# Reshaping a minibinder against an RCK domain protein

A tyrosine sat on one of the target's helices, offering a broad aromatic ring for a partner to lean against. The target was an RCK N-terminal domain-containing protein from a Chloroflexota bacterium, and the sequence used may represent just one domain of it. Its partner was a helical minibinder of 69 residues.

Target sequence: MINDSSEDLTQIAKPQKILVVGGGKLGSKLVTDLSKDGHVLRVVENSLEKFSELSADLIESNSVSTMLGDYTDRHFWNQMNLNDIEILVAITESDSCNLYIAQIATHILRISKVFVLLSDDNLADVYKSFDFKVISISDLFVSSVKSYISIEEDV

Starting binder: MSAEKIWEKLLEIARKSKRFDAELYEKMFEALLSAGDDDAMKDFMRAALEELRGDPEVREEVEELLKEL

The predicted pose of the binder on its target:
Amino acid sequence: MINDSSEDLTQIAKPQKILVVGGGKLGSKLVTDLSKDGHVLRVVENSLEKFSELSADLIESNSVSTMLGDYTDRHFWNQMNLNDIEILVAITESDSCNLYIAQIATHILRISKVFVLLSDDNLADVYKSFDFKVISISDLFVSSVKSYISIEEDV
Amino acid sequence: MSAEKIWEKLLEIARKSKRFDAELYEKMFEALLSAGDDDAMKDFMRAALEELRGDPEVREEVEELLKEL
Repeated sequence: MINDSSEDLTQIAKPQKILVVGGGKLGSKLVTDLSKDGHVLRVVENSLEKFSELSADLIESNSVSTMLGDYTDRHFWNQMNLNDIEILVAITESDSCNLYIAQIATHILRISKVFVLLSDDNLADVYKSFDFKVISISDLFVSSVKSYISIEEDV
Repeated sequence: MSAEKIWEKLLEIARKSKRFDAELYEKMFEALLSAGDDDAMKDFMRAALEELRGDPEVREEVEELLKEL
């Protein structure tokens, strides 16, 4: 039996308040992992059934809270108290919705760090120069495979 | 051409495209206009036109409008 007496790590990630829009499978995995790192999560979705991917334990804790709303409606965003939100992640199933959310978050809500998940390669290329951070699913997959190959080839 | 005139032409093109979410992009334009960031608006309009260029029904009109950006 190994009793891991972890050494005192001086490199501790600062806990942050993060808003995730889109609580589907990918969003739920992201929320779960960030919660394990000590971040405080708020999840916005447009239907109650999409929250079913979140574990009841996470919701019952103070680590994750949920909010139902129409994230394509600017009025919804203007009524939210997001002053404490440091990071927003837009990962709905719609690239257009994600871009809309990113524009609102960046230019209206003035959230300092905004991530946008885009599945369309053309859109990802077009929007890479914007103030928000574009993450391409296909680029991530390709980069991961290439990194694995490069580690074995020592590139 | 002014940003507003380019946007009006962009909307006319977008409404012809069944593959483009014109309503959502109009919401984006309105939000950016209220923010008053001219550079963000130009970048947004170029990006919207690049997306529309993927629709062959409107490609020629898009390419003509891109020349004015």

Every structure and binding outcome here came from computation, with no laboratory measurement.

That tyrosine was the target's Y100, and in the starting model L24, K27 and M28 of the binder's second helix gathered around it. Farther along that helix, L32 met the target's H107 and S34 formed a hydrogen bond with the target's R74. The binder's third helix laid D43, A47, E50 and E51 along a neighboring strip of the target, made of L123, V126, Y127 and F130.

A script chose the replacements. Each variant was built from the best design so far, the incumbent, and then compared with it.

## 1. E50M

E50, on the binder's third helix, rested against the target's V126. Replacing it with methionine was predicted to be harmless but brought no gain, so the starting design remained the incumbent.

M50 touched the same valine. Glutamate has a short hydrocarbon stretch beneath its charged tip, and that stretch may already have supplied what this contact needed.

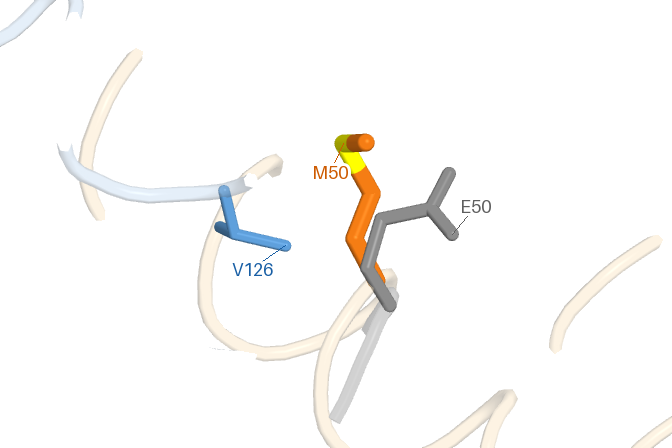
E50M beside the target's V126, with the old side chain in gray, the new one in orange and the target residue in blue. Only one of the repeated predictions is pictured each time, with dashes for its possible hydrogen bonds; the text counts only contacts that most of the models share.

## 2. A35P

Near the end of the binder's second helix, A35 only grazed the target's H107 and I108. With proline in its place, the variant ranked worse and was dropped.

The binder could no longer be placed reliably on the target. Proline lacks the backbone amide hydrogen used in helical hydrogen bonds, so it may have distorted this end of the helix.

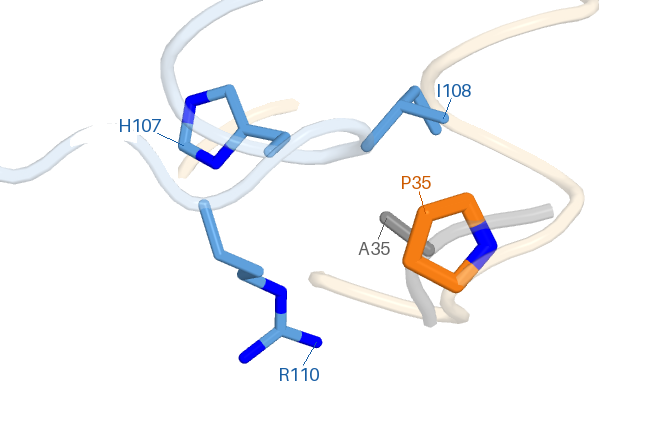
A35P with the target's H107, I108 and R110.

## 3. R53E

This replacement reversed the charge of R53, a third-helix binder residue with no lasting contact with the target. The ranking was essentially unchanged, and arginine stayed.

E53 found no steady partner either. Elsewhere, the binder's Y25 came against the target's S96, and the binder's D37 gained a hydrogen bond to the target's H107. Extra contacts in a model did not necessarily make a better design.

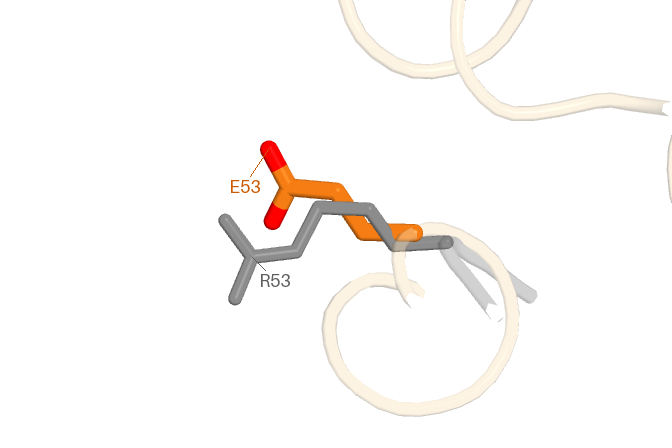
R53E, with no target residue near enough to be drawn.

## 4. A35L

The binder's A35, at the fringe of the target's H107 and I108, was next exchanged for leucine. The result was a predicted loss, and the incumbent stood.

L35 made fuller contact with both target residues, so the contacts alone did not explain the result. One possibility is that leucine reached too far to fit without strain.

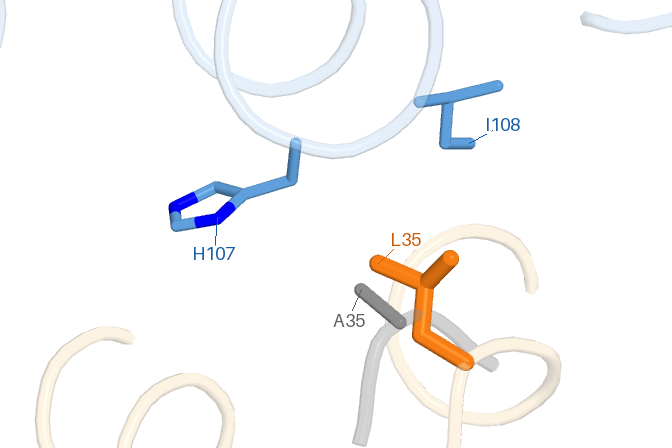
A35L next to the target's H107 and I108.

## 5. L32N/F44W

Two binder residues changed together: L32, which lay against the target's H107, and F44 on the third helix, which lightly brushed the target's Q103 and F130. The variant was predicted to bind worse and was set aside.

No dependable arrangement of the complex emerged. Asparagine may have given up a useful nonpolar contact, or tryptophan may have been too bulky for its surroundings. The paired change could not separate these explanations.

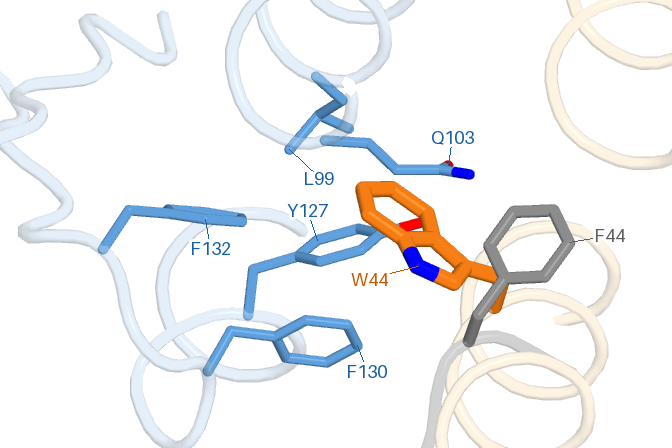
F44W among the target's L99, Q103, Y127, F130 and F132.

## 6. E30S/F44Y

On the binder's second helix, E30 had only a glancing contact with the target's R74. It became serine, while the binder's F44, close to the target's Q103 and F130, became tyrosine. Together they were predicted to be harmful, and neither was kept.

S30 still skimmed R74, while Y44 made marginal contact with the target's Q103, Y127 and F130. The binder's E51 also gained a hydrogen bond to Y127. Losing a negative charge near an arginine could have outweighed that bond, as could pushing a hydroxyl into a largely nonpolar space.

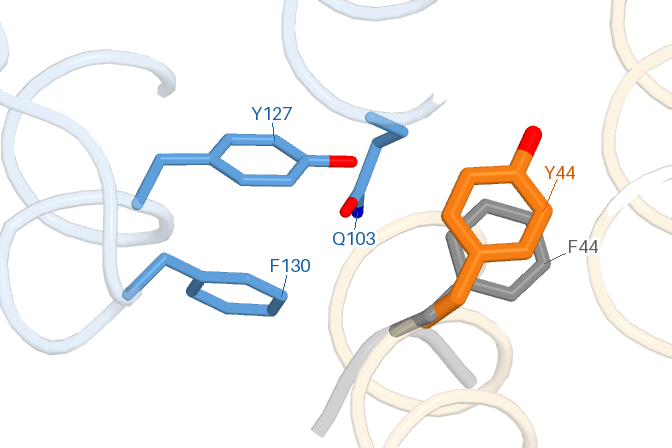
F44Y with the target's Q103, Y127 and F130.

## 7. L24G

The binder's L24 nestled among the target's T72, S96, C97 and Y100. Cutting it back to glycine produced a large predicted loss, so leucine was retained.

The prediction no longer settled on a trustworthy binding position. Glycine removed the side chain that had filled this hollow, and it also tends to destabilize helices. Either effect could have undermined what appeared to be an anchor of the interface.

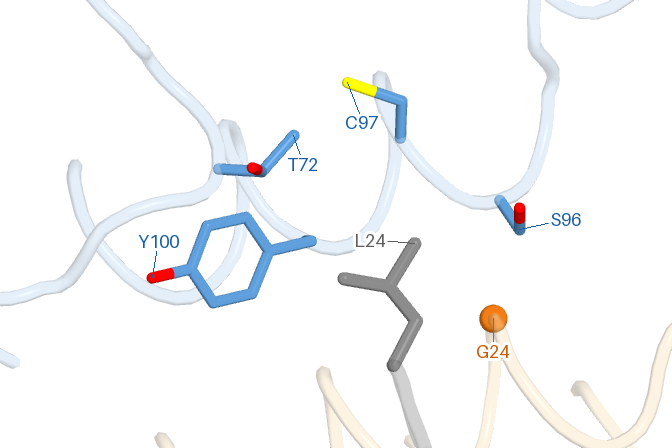
L24G amid the target's T72, S96, C97 and Y100.

## 8. A47Y

A47, on the binder's third helix, pressed its methyl group against the target's Y127 and F130. A tyrosine here ranked far worse and was discarded.

The binder's placement became too uncertain for new contacts to be read. If a side chain as short as alanine already reached both aromatic residues, the helix probably lay too close to them to admit another ring.

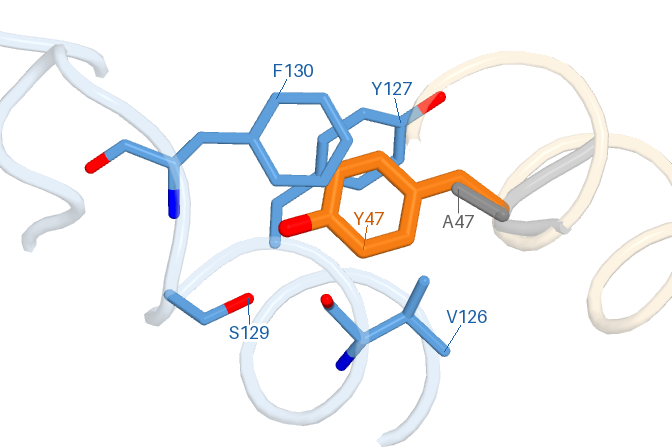
A47Y, with the variant laid onto the earlier design's pose, beside the target's V126, Y127, S129 and F130.

## 9. L24Q/M28V

Both replacements fell beside the target's Y100. The binder's L24 also touched T72, S96 and C97 of the target, and its M28, one helical turn along, reached the target's L99. The pair was predicted to diminish binding, leaving the incumbent in place.

The modelled complex was unreliable. Glutamine would have brought a polar amide into the hollow that leucine had occupied, while valine is shorter than methionine and less suited to a helix. Either could have loosened the packing around Y100.

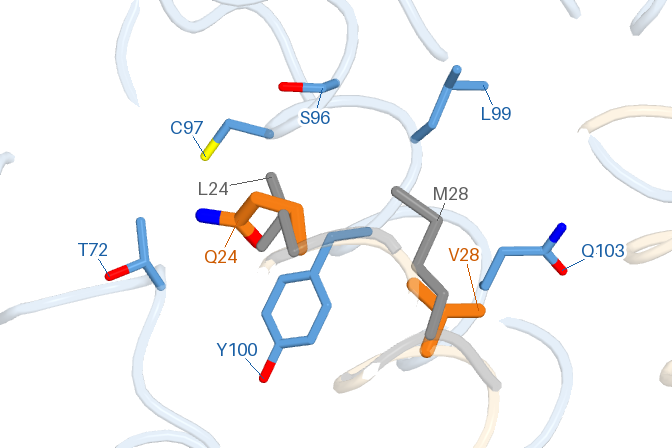
L24Q/M28V with the target's T72, S96, C97, L99, Y100 and Q103.

## 10. A47M

The binder's A47, tucked against the target's Y127 and F130, now became methionine. This variant was predicted to bind far worse, and alanine stayed.

Again there was no convincing placement. A flexible nonpolar chain had fared as poorly as a rigid aromatic ring, which pointed to size as the likely problem. Alanine seemed valuable because it let the binder's helix approach the target closely.

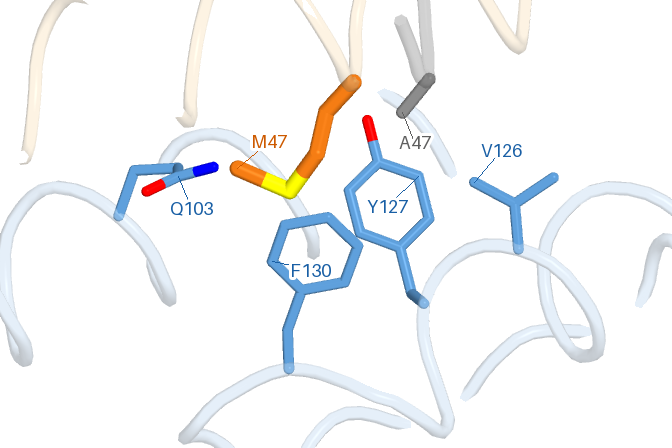
A47M near the target's Q103, V126, Y127 and F130.

## 11. G54Y

G54, late in the binder's third helix, had no consistent contact with the target. Tyrosine at this position ranked better, and the variant became the incumbent.

Y54 lay against the target's N122, extending the interface. The binder's E51 also gained packing and a hydrogen bond with the target's Y127. The ring probably helped by covering surface that glycine could not reach, and replacing a flexible glycine may have steadied the helix too.

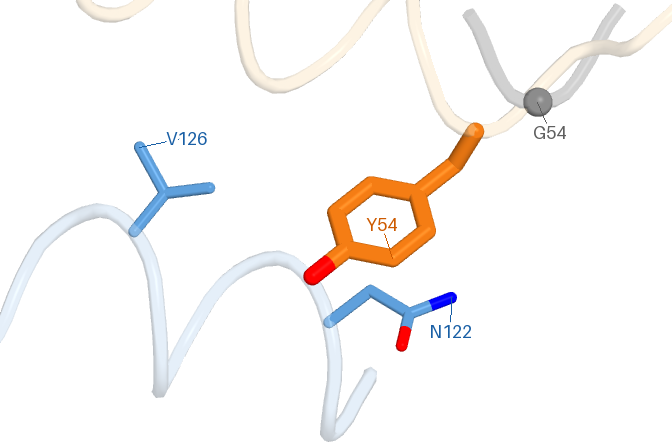
G54Y alongside the target's N122 and V126.

## 12. L24K/L32A

On the new incumbent, lysine replaced the binder's L24, seated among the target's T72, S96, C97 and Y100, and alanine replaced the binder's L32, next to the target's H107. A large predicted loss followed, and both leucines were kept.

The prediction gave no clear answer about where the binder sat. Burying a charge beside Y100 would likely be costly, and trimming L32 may have uncovered H107. How much each contributed remained unknown.

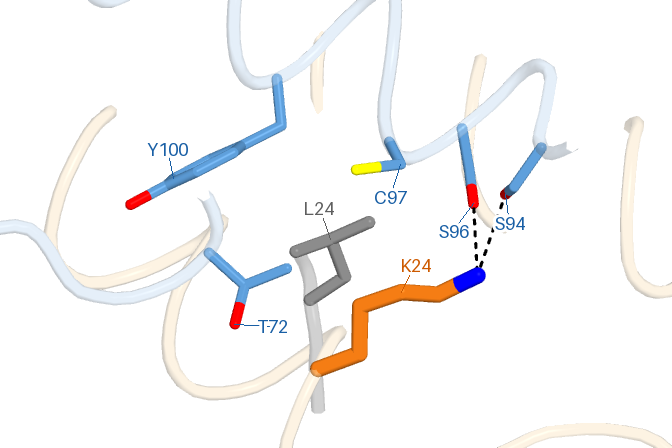
L24K with the target's T72, S94, S96, C97 and Y100.

## 13. M28G/Y54F

In the incumbent, the binder's M28 touched the target's Y100 and Q103, while its Y54 met the target's N122. Changing them to glycine and phenylalanine was predicted to be very harmful, and the variant went no further.

No credible complex was modelled. Removing a whole side chain from the middle of the interface seemed a likelier cause than removing a hydroxyl at its edge, although neither replacement was tested alone.

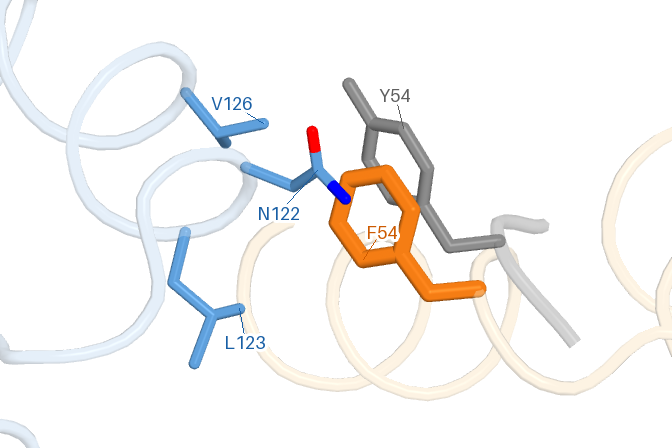
Y54F beside the target's N122, L123 and V126.

## 14. L24M

Methionine was tried in place of the binder's L24, in the hollow lined by the target's T72, S96, C97 and Y100. It was predicted to boost binding and joined G54Y in the incumbent.

M24 touched the same target residues as leucine had. Nearby, the binder's loop residue D21 settled against the target's S96 and formed a hydrogen bond with it, and the binder's K27 regained packing against Y100. Meanwhile, the binder's M28 lost contact with the target's Q103, and its E51 lost both packing and hydrogen bonding with the target's Y127.

An unbranched, flexible chain may have fitted the hollow more comfortably and let its neighbors draw in. Methionine also preserved the nonpolar bulk that the glycine, glutamine and lysine variants had given up.

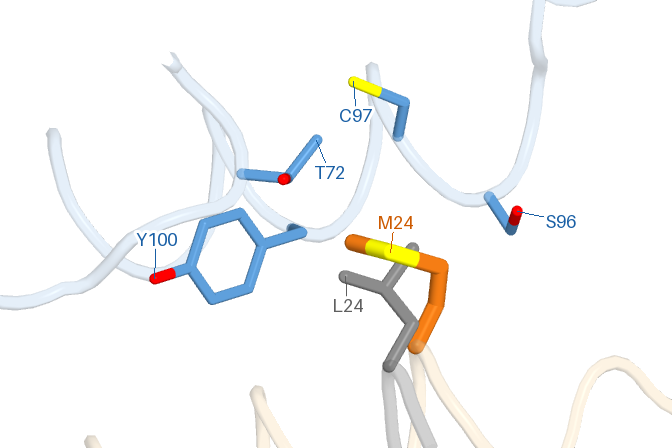
L24M among the target's T72, S96, C97 and Y100.

## 15. A35V/E51A

By now the binder's A35 rested against the target's I108, and its E51 against the target's L123. Valine at the first position and alanine at the second gave a predicted gain, and both were carried forward.

V35 engaged the target's H107 as well as I108, while A51 only brushed the target's L123 and V126. The binder's Y25 gained a hydrogen bond to the target's Y127, and its M28 recovered contact with the target's Q103.

Compact valine may have filled a space too shallow for leucine, without the backbone penalty of proline. Alternatively, alanine may have helped by removing a charge from beside nonpolar residues. The credit belonged to the pair.

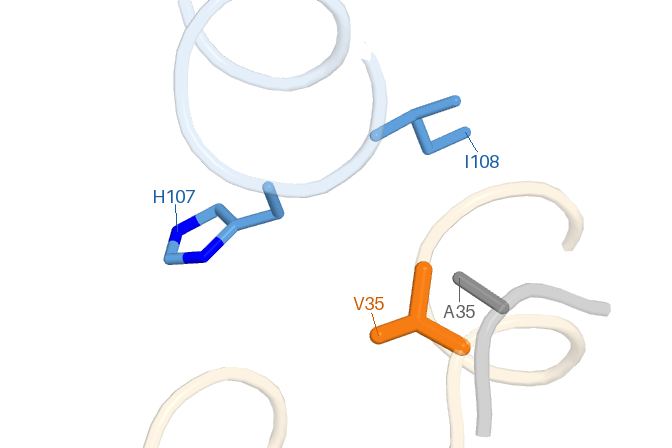
A35V with the target's H107 and I108.

## 16. V35Y

The binder's V35, in contact with the target's H107 and I108, was enlarged to tyrosine. The variant ranked worse, so valine remained.

Y35 kept contact with I108 and reached the target's N78 with a hydrogen bond, but it no longer lay against H107. The binder also lost the hydrogen bond from its S34 to the target's R74, and the contact between its M28 and the target's Q103. Taken with the leucine result, this suggested that large side chains here nudged the second helix out of its preferred seat.

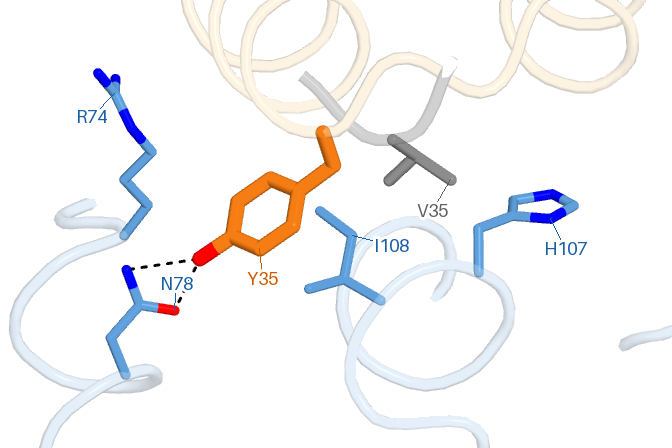
V35Y amid the target's R74, N78, H107 and I108.

## 17. D43K/E50K

Two acidic residues on the binder's third helix became lysines: D43, which touched the target's F130, and E50, which touched the target's V126. The double charge reversal was predicted to be roughly neutral, and the incumbent was unchanged.

Both lysines kept those contacts, and K43 added a hydrogen bond to the backbone of the target's S129. Position 50 had now accepted acidic, nonpolar and basic side chains. These contacts probably depended more on the hydrocarbon stems than on the tips, though opposing effects of the two replacements could not be excluded.

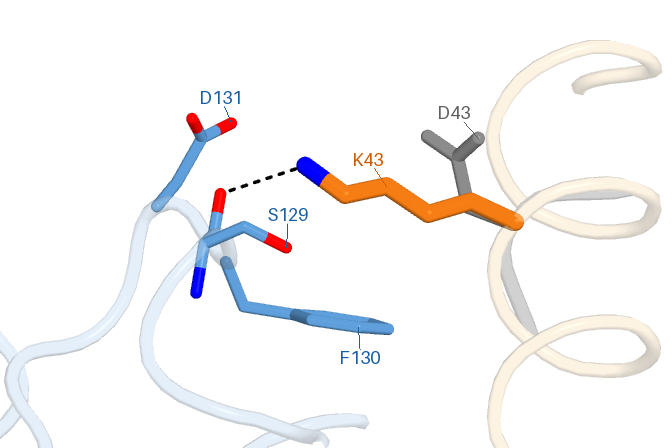
D43K beside the target's S129, F130 and D131.

## The resulting design and what the target favored

The best design overall carried L24M/A35V/E51A/G54Y. It ranked far better than the starting binder, and its interface was predicted with confidence.

Final binder: MSAEKIWEKLLEIARKSKRFDAEMYEKMFEALLSVGDDDAMKDFMRAALEALRYDPEVREEVEELLKEL

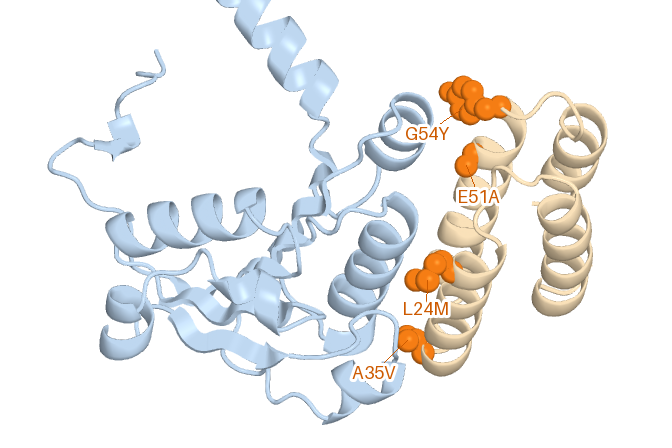
The whole final complex, with the target in pale blue, the binder in pale orange and the side chains that differ from the start as orange spheres.

The predictions favored a nonpolar core around the target's Y100, supplied by binder positions 24 and 28. Methionine was the best residue tried at 24, with leucine next. Methionine also stayed at 28, although alternatives there were tested only in pairs. Hydrogen bonds surrounded this core in the final model, running from the binder's D21, Y25, K27 and S34 to the target's S96, Y127, T72 backbone and R74, respectively. Those binder residues were never replaced, so their individual worth remained open.

Elsewhere, the predictions favored side chains sized to the available space. That meant alanine at binder position 47 against the target's Y127 and F130, and tyrosine at 54, where there was room to reach the target's N122. On the evidence of paired replacements, it also meant keeping the binder's L32 and F44, and combining a compact valine at 35, against the target's H107 and I108, with alanine at 51. Charge appeared to matter little at binder positions 43, 50 and 53.

The choices to avoid were bulk at binder position 47, glycine at 24, and proline or a large side chain at 35. Polar or charged residues at 24 and shorter ones at 28 were also suspect. A new hydrogen bond or an added nonpolar contact was not enough on its own: the predictions favored additions that left both binder helices closely seated on the target.